# Nanobody recognition of a VOC domain-containing protein from Actinomycetes

Target sequence: MGSPFAWYDLTTTTDDADNVRTFYSDLLGWTIAPADGSGPYLGWIMDGEQPWAAIVEADTAATGRWVPYVQVEDLDKAVEQATALGATVVAGKTDGPAGTAVTISDPGGAVLALWTPYPGKP

Starting nanobody, numbered sequentially like the target: QVQLQESGGGLVQAGGSLRLSCAGSGRTSGIKYMAWFRQAPGKEREFVSSIELSSGSTVYRDSVKGRFTIARDNAANAVYLQMNSLKPEDTAVYYCAAASTPFTVDYWGQGTQVTVSS

The predicted pose of the binder on its target:
């Protein structure tokens, strides 16, 4: 049975990054591949050769979260609906290699990313 | 790891053309997407175009659609960006990007400057 979450960001600070990587590798046996040192990525959490999550540098106000990604059909409409339901936008549109995400906080304070592939993707 | 090397940038007059190249080296077997992003001074890096390497499916930012064409050479782990009808607002550092997932970029190149004079 599959999860509706397609991806995860684990936010941490650079100061905490070694401890966080060690925590998950020792506790859960996760394999964490190194990042190339550019941008905010501190590592990749692997299932075999396929990553399923990134460890991402964040400032102290945004650190310490698991941020799941949920695919939606229409990002603009989903954000509009989320806001009407009491969500707030934490980060506006962010483009990745194959789609766009908006990060929201639900009415209870939980953070997630709404994501849609670029138009024309198979 | 993967190393990306861009080339082909330069100075061109408005209406002109440039072709950017990006070659990947290293452990490239897991790379599924290659893309171009750009960053103008004082602005955030923005998406320009991407290609899914297995299918050849391409995507373009609206403002470049019809003017820019991304193409791949899977044997060389390389992509190209043909930029036609260039405008001063296309002036930016252009970055090649490679990714193993559709959500995040794994590797960035060093960038190549494109300057379009009016």
């Amino acid at each position: 049975m599959g999860s509706p979450f397609a991806w995860y960001d684990l936010t941490t600070t650079t100061d905490d990054a070694d401890n966080v990587r060690t925590f998950y590798s020792d506790l859960l046996g996760w394999t964490i591949a190194p990042a190339d040192g550019s941008g905010p990525y501190l590592g990749w959490i692997m299932d075999g050769e396929q990553p399923w999550a990134a460890i991402v540098e964040a400032d102290t106000a945004a650190t310490g979260r698991w941020v799941p990604y949920v695919q939606v059909e229409d990002l603009d409409k989903a954000v509009e609906q989320a806001t009407a339901l009491g969500a707030t936008v934490v980060a506006g549109k962010t483009d990745g290699p194959a789609g766009t995400a908006v990060t929201i906080s639900d009415p209870g304070g939980a953070v997630l990313a709404l994501w849609t592939p670029y138009p024309g993707k198979p | 790891q993967v190393q990306l090397q861009e080339s082909g940038g330069g100075l061109v007059q408005a209406g002109g053309s440039l072709r950017l190249s990006c070659a990947g080296s290293g452990r490239t077997s897991g790379i599924k997407y290659m893309a171009w992003f750009r960053q103008a001074p004082g602005k955030e890096r923005e998406f320009v175009s991407s290609i899914e390497l297995s299918s050849g499916s391409t995507v373009y930012r609206d403002s470049v659609k019809g003017r820019f064409t991304i193409a791949r050479d899977n044997a060389a782990n390389a992509v190209y960006l043909q930029m036609n009808s260039l405008k001063p607002e296309d002036t930016a550092v252009y970055y090649c990007a490679a990714a193993s997932t559709p959500f995040t970029v794994d590797y960035w190149g060093q960038g190549t400057q494109v300057t379009v004079s009016s």

All structures and binding effects described here come from computation, not experiment.

## Trial 1: P102Y and Y107R

Predicted affinity class for P102Y with Y107R: severely compromised. In the parent sequence, P102 of CDR3 rests against target W115 and forms a backbone-to-backbone hydrogen bond with target A98, while Y107 contacts target D36. The mutant has no reliable placement on the target. Arginine could in principle pair with aspartate, but tyrosine may be too bulky for the proline's site.

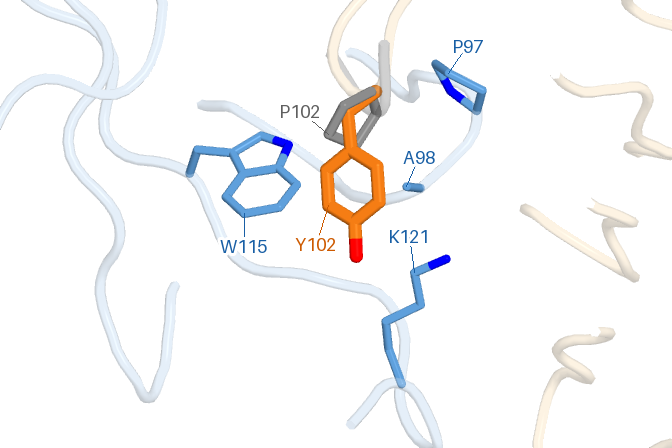
P102Y near target P97, A98 and W115, with the old side chain gray, the new one orange and target residues blue. Dashes in these pictures mark polar contacts in a single prediction; only those that persist from model to model count as bonds in the text.

## Trial 2: S55D and T104P

In our computational screen, S55D with T104P is predicted to weaken binding greatly. S55 in CDR2 has no lasting target contact, whereas T104 in CDR3 lies against target Y41. No dependable complex emerges. Proline removes a backbone NH and may distort CDR3, although the added charge could also contribute.

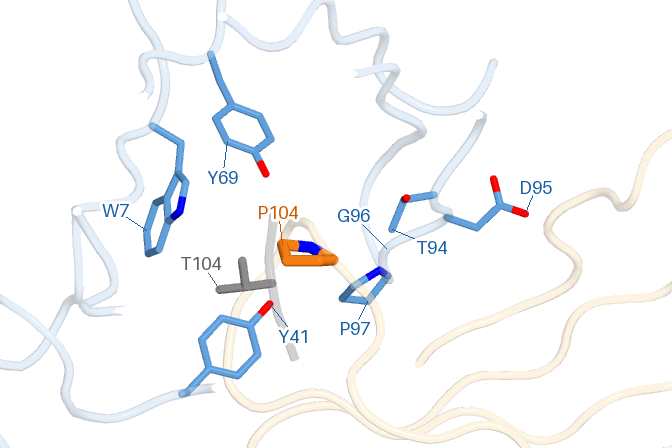
T104P beside target W7, Y41, Y69 and P97.

## Trial 3: Y33V and F103Y

Predicted annotation for Y33V with F103Y: affinity-reducing. Y33 in CDR1 leans on target A98, but the shorter valine only grazes target P97. In CDR3, Y103 keeps the phenylalanine's contacts with target A6, W7 and W115 and adds target Y69. Losing the ring at position 33 is the likelier cost, though the mutations are not separated.

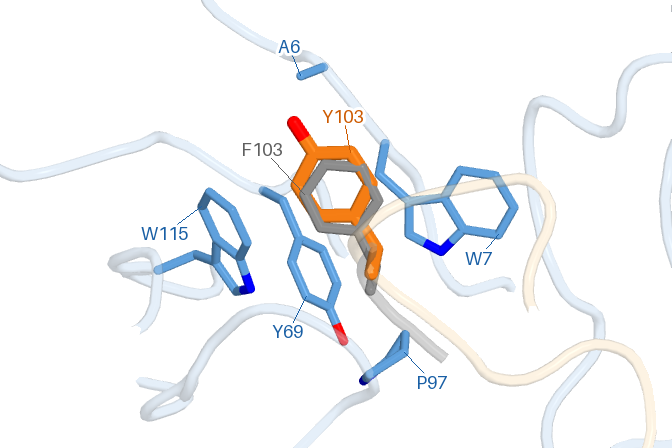
F103Y among target A6, W7, Y69 and W115.

## Trial 4: S55W and S100I

The pair S55W and S100I falls in the class of compromised predicted affinity. Tryptophan at 55, like serine, finds no steady partner. In CDR3, I100 turns a glancing contact with target P51 into a firmer one, and binder P102 gains packing against target A98. These added contacts do not explain the decline.

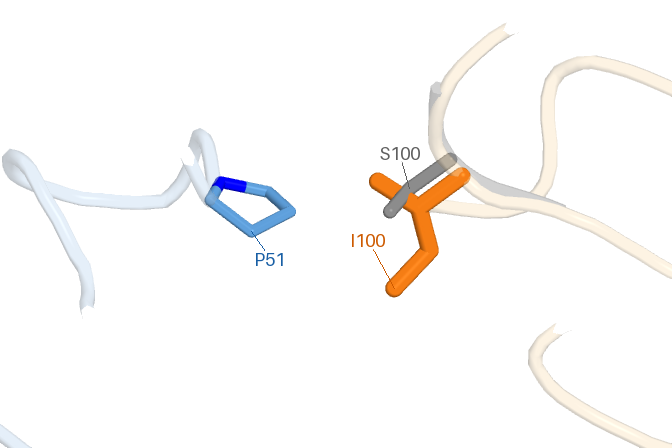
S100I next to target P51.

## Trial 5: T101W and P102W

Together, T101W and P102W are predicted to weaken binding sharply. The parent's T101 contacts target W7, and P102 engages target A98 and W115. With both replaced, the nanobody cannot be placed with confidence. Two adjacent indole rings probably demand more room than this part of the interface offers.

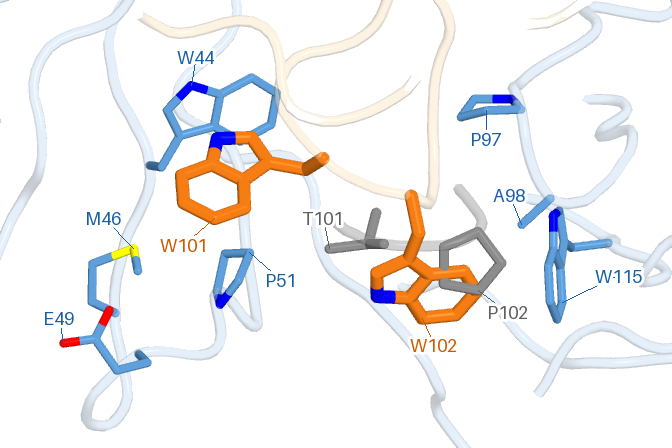
T101W and P102W near target W44, P51, A98 and W115.

## Trial 6: P102I

On its own, P102I is annotated as affinity-reducing in the prediction. Isoleucine preserves the backbone hydrogen bond to target A98 and the contact with target W115, and also presses against A98. Elsewhere, binder Y33 loses target A98 and binder V105 loses target P97. Proline's compact, rigid ring may hold CDR3 in a shape that lets these other residues fit.

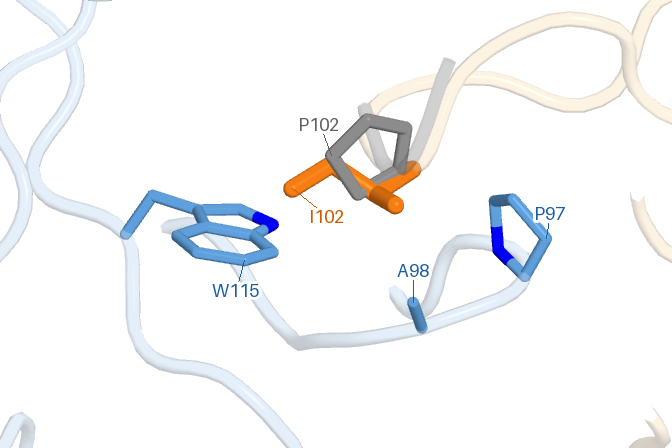
P102I beside target P97, A98 and W115.

## Trial 7: T104M and V105M

Computed affinity class for T104M with V105M: compromised. In the parent, these short, branched CDR3 residues meet target Y41 and P97, respectively. The mutant's binding geometry is uncertain, so no new contacts can be assigned. Long, flexible methionines may fit poorly where the loop runs close to the target.

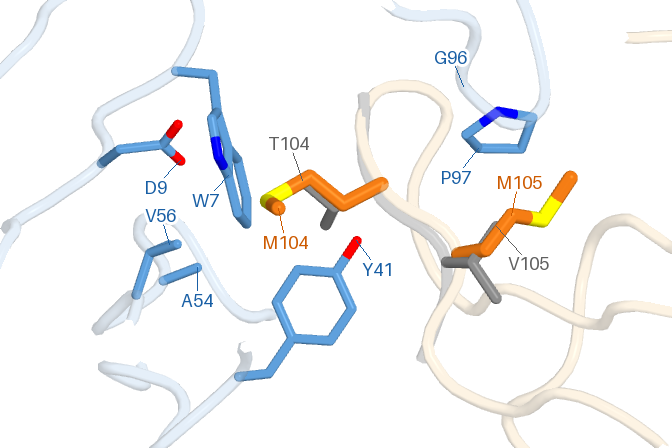
T104M and V105M near target W7, Y41, G96 and P97.

## Trial 8: T101I and F103Y

Our screen predicts that T101I with F103Y strengthens binding. I101 keeps the contact with target W7, offering a wholly nonpolar surface to the indole. Y103 sits among target W7, Y69 and W115, adding Y69 to the aromatic contacts while the A6 contact lapses.

Hydrogen bonds also appear from binder T104 to target Y41, and from binder Y107 and the Q1 backbone to target D36, although binder V105 loses target P97. Neither mutation can take sole credit, and both enter the parent sequence.

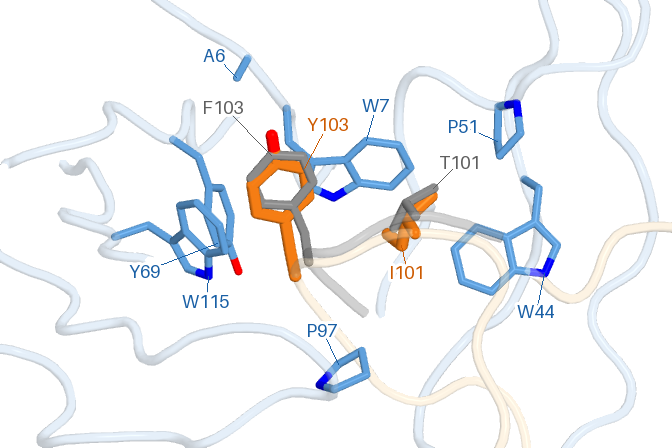
T101I and F103Y with target W7, P51, Y69 and W115.

## Trial 9: S50D

Predicted annotation for S50D: strongly affinity-reducing. S50 in CDR2 hydrogen-bonds to the backbone of target P97, and the mutant yields no trustworthy pose. Proline's backbone offers only a carbonyl acceptor, so a hydroxyl donor suits it. Aspartate probably cannot supply that bond and would bring a charge against the carbonyl oxygen.

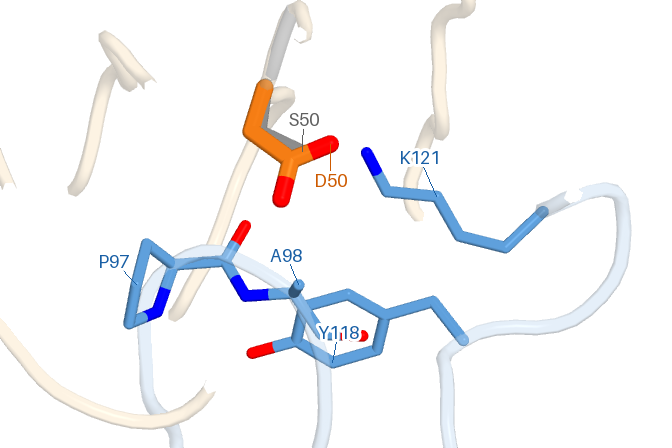
S50D, laid onto the parent's pose, near target P97, A98, Y118 and K121.

## Trial 10: S50T and T104A

Predicted affinity class for S50T with T104A: improved. T50 retains the hydrogen bond to the target P97 backbone and adds nonpolar contact with that residue, plausibly through its extra methyl group. A104 gives up the hydrogen bond to target Y41 but nestles against both Y41 and W44.

Binder F47 gains a backbone hydrogen bond to target D95, I101 reaches target P51, and V105 regains target P97, which binder Y33 no longer touches. Both mutations are carried forward.

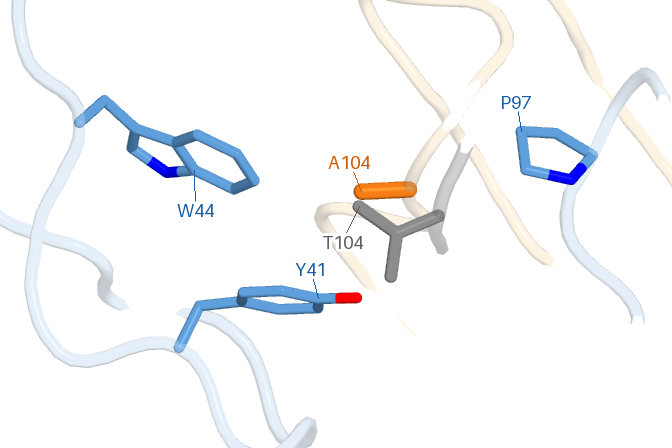
T104A beside target Y41, W44 and P97.

## Trial 11: Y103S

In the computational screen, Y103S is predicted to weaken binding drastically. The parent's Y103 now contacts target A6, W7, Y69 and W115, and serine leaves no well-defined complex. It keeps a hydroxyl but discards the ring, which suggests that filling this aromatic site is central to recognition.

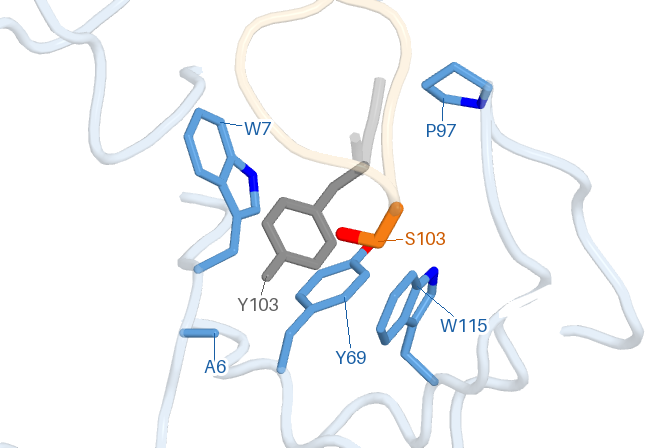
Y103S among target A6, W7, Y69 and W115.

## Trial 12: Y103G and A104F

The computed annotation for Y103G with A104F is strongly affinity-reducing. Glycine removes the side chain from the aromatic site, while phenylalanine adds bulk where alanine fits against target Y41 and W44. No credible pose results. A ring at the neighboring position evidently fails to compensate, and losing Y103 could alone be enough.

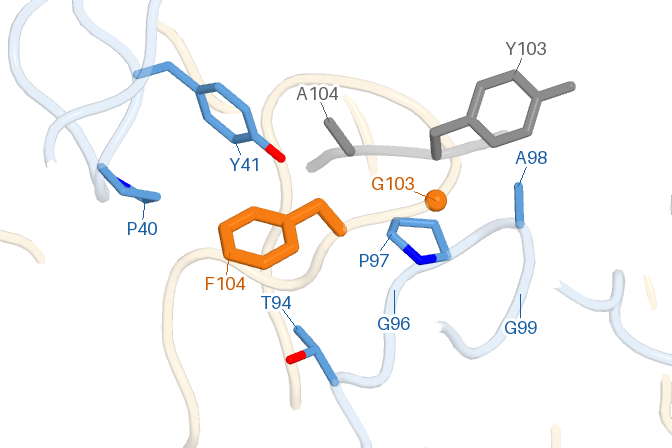
Y103G and A104F near target P40, Y41 and P97.

## Trial 13: A104T

Predicted affinity class for A104T: essentially unaltered. Threonine restores the hydrogen bond to target Y41 and keeps the contacts with Y41 and W44, so either small residue serves. Since this reversion retains T50, it points to S50T as the main source of the gain in trial 10. The parent sequence keeps A104.

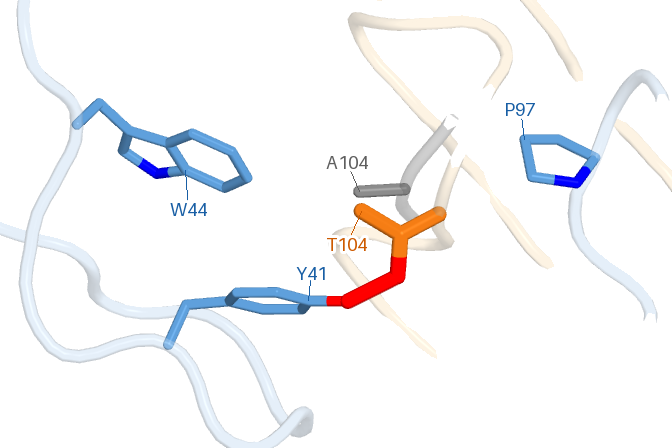
A104T beside target Y41, W44 and P97.

## Trial 14: D106E

Our screen predicts stronger binding for D106E. Both acidic side chains lie against target W44, and glutamate's extra methylene may let this CDR3 residue cover the indole more comfortably. The backbone of framework residue W108 gains a hydrogen bond to target D36, while those from binder K32 to target Q50 and from binder F47 to target D95 disappear. The contacts therefore explain the gain only in part. E106 joins the parent sequence.

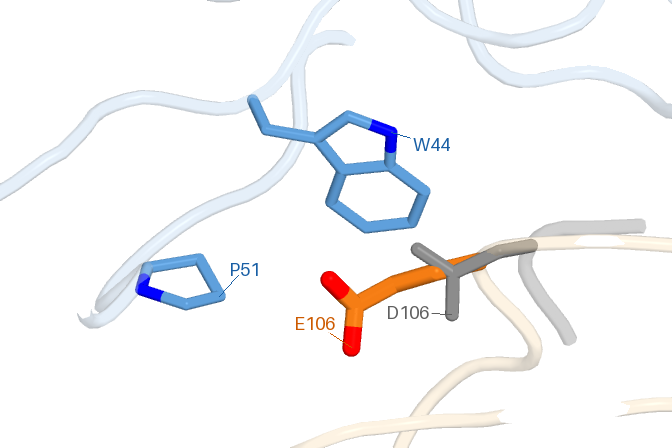
D106E next to target W44 and P51.

## Trial 15: S100R and Y107W

Predicted annotation for S100R with Y107W: affinity-neutral. S100 only brushes target Q50 and P51, whereas arginine lies along P51 and hydrogen-bonds to the target E49 backbone. At 107, tryptophan skims target D36 as lightly as tyrosine does. The new contacts bring no clear advantage, and the parent is retained.

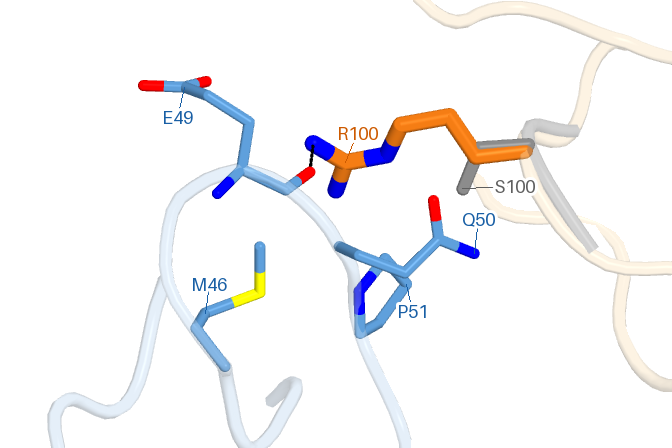
S100R near target E49, Q50 and P51.

## Trial 16: S100R

Taken alone, S100R leaves the predicted affinity class unaltered. Arginine again engages target P51 and the E49 backbone. Binder T50, V59 and Y107 gain contacts with target P122, G120 and D36, respectively, but binder W108 loses its hydrogen bond to D36. The cost of ordering and desolvating arginine may offset what it adds, and S100 stays.

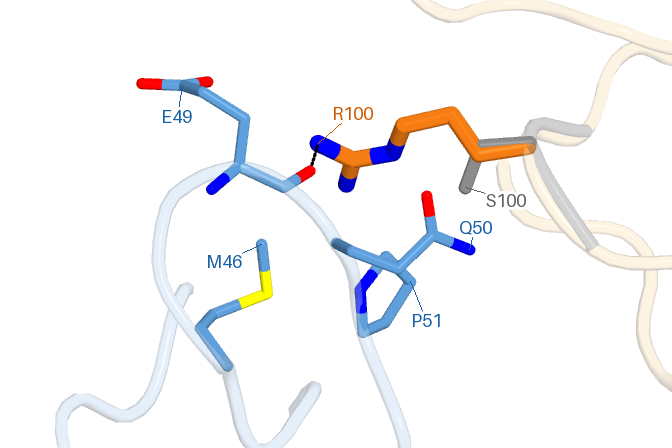
S100R alone, with target M46, E49, Q50 and P51.

## Trial 17: I101T and Y107W

The combination of I101T and Y107W is predicted to leave binding about the same. Threonine keeps target W7 but loses target P51, binder K32 recovers its hydrogen bond to target Q50, and W107 remains marginal to target D36. Isoleucine at 101 thus appears dispensable in this background. Neither mutation is adopted.

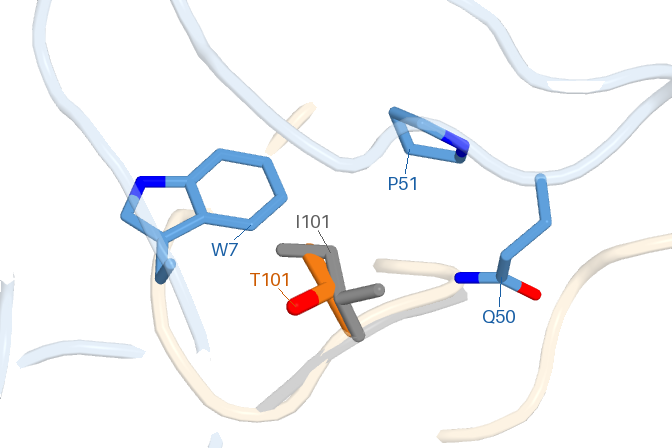
I101T beside target W7, Q50 and P51.

## Trial 18: Y107W

Computed annotation for Y107W alone: affinity-neutral. Either ring makes only slight contact with target D36, so the larger one has little to gain. This also makes it unlikely that W107 masks an effect of I101T in trial 17. The parent keeps Y107.

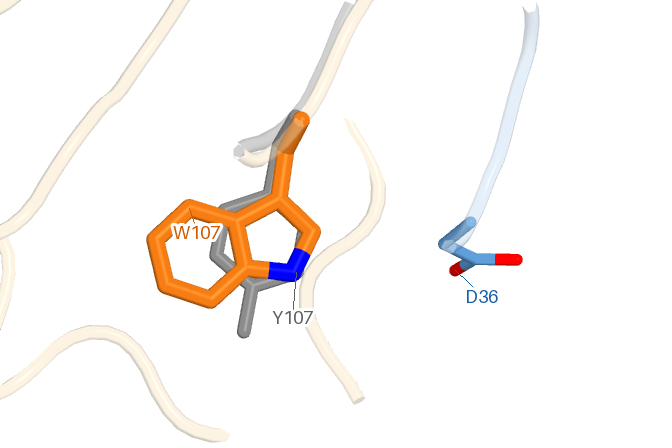
Y107W near target D36.

## Trial 19: R27I and Y103R

Predicted affinity class for R27I with Y103R: compromised. R27 in CDR1 forms a salt bridge with target E49, and isoleucine has no stable contact to replace it. R103 still lies against target W7, Y69 and W115 and adds a hydrogen bond to target Q71, but loses target A6. Binder F47 and V59 gain contacts with target D95 and G120, respectively.

Arginine's long chain and flat guanidinium group may partly imitate a ring, as serine cannot. The decline could come from either mutation, and both are left out.

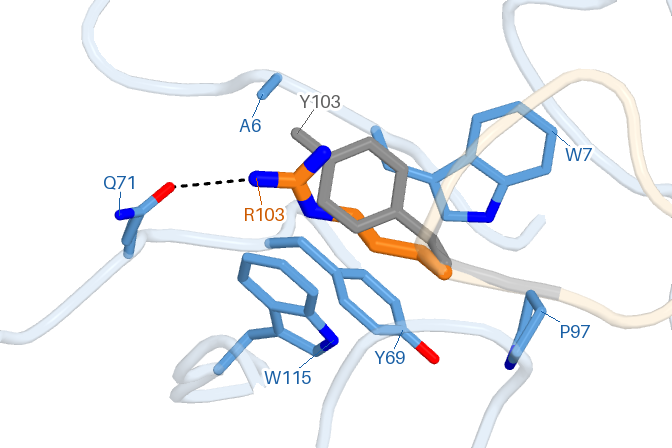
Y103R among target W7, Y69, Q71 and W115.

## The resulting design

The best design overall is the parent sequence established in trial 14, carrying S50T, T101I, F103Y, T104A and D106E. It is predicted to bind far better than the starting nanobody, with a confidently modelled interface.

Final sequence: QVQLQESGGGLVQAGGSLRLSCAGSGRTSGIKYMAWFRQAPGKEREFVSTIELSSGSTVYRDSVKGRFTIARDNAANAVYLQMNSLKPEDTAVYYCAAASIPYAVEYWGQGTQVTVSS

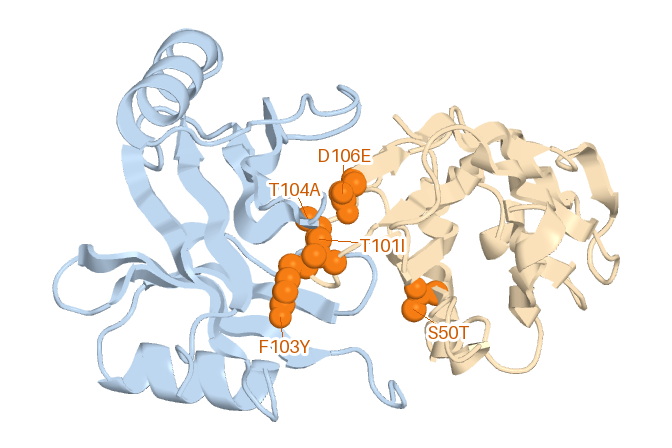
The final complex, with the target pale blue, the binder pale orange and side chains that differ from the start as orange spheres.

## What this target wants from a binder

The predictions favor a CDR3 fitted closely to the target's aromatic strand residues. Binder position 103 needs a large side chain, preferably aromatic, against target A6, W7, Y69 and W115. Proline is preferred at 102, beside target A98 and W115. Isoleucine or threonine serves at 101 against target W7, as does alanine or threonine at 104 against target Y41 and W44. Glutamate is favored over aspartate at 106, also against W44.

The target loop from D95 to A98 provides a second anchor. Here the predictions favor a small hydroxyl donor at binder position 50, best supplied by threonine, for the P97 backbone. Binder Y33, F37, F47, A99 and V105 surround this loop with nonpolar surface. These residues, like the salt bridge from binder R27 to target E49, are reasonable to preserve, although none is tested alone.

The changes to avoid, on these predictions, are aspartate at 50, a tiny residue at 103 and replacement of P102. Added bulk at 104 and 105, or proline at 104, is suspect, though seen only in paired mutations. Larger side chains at 55, 100 and 107 bring no predicted benefit, even when they add contacts.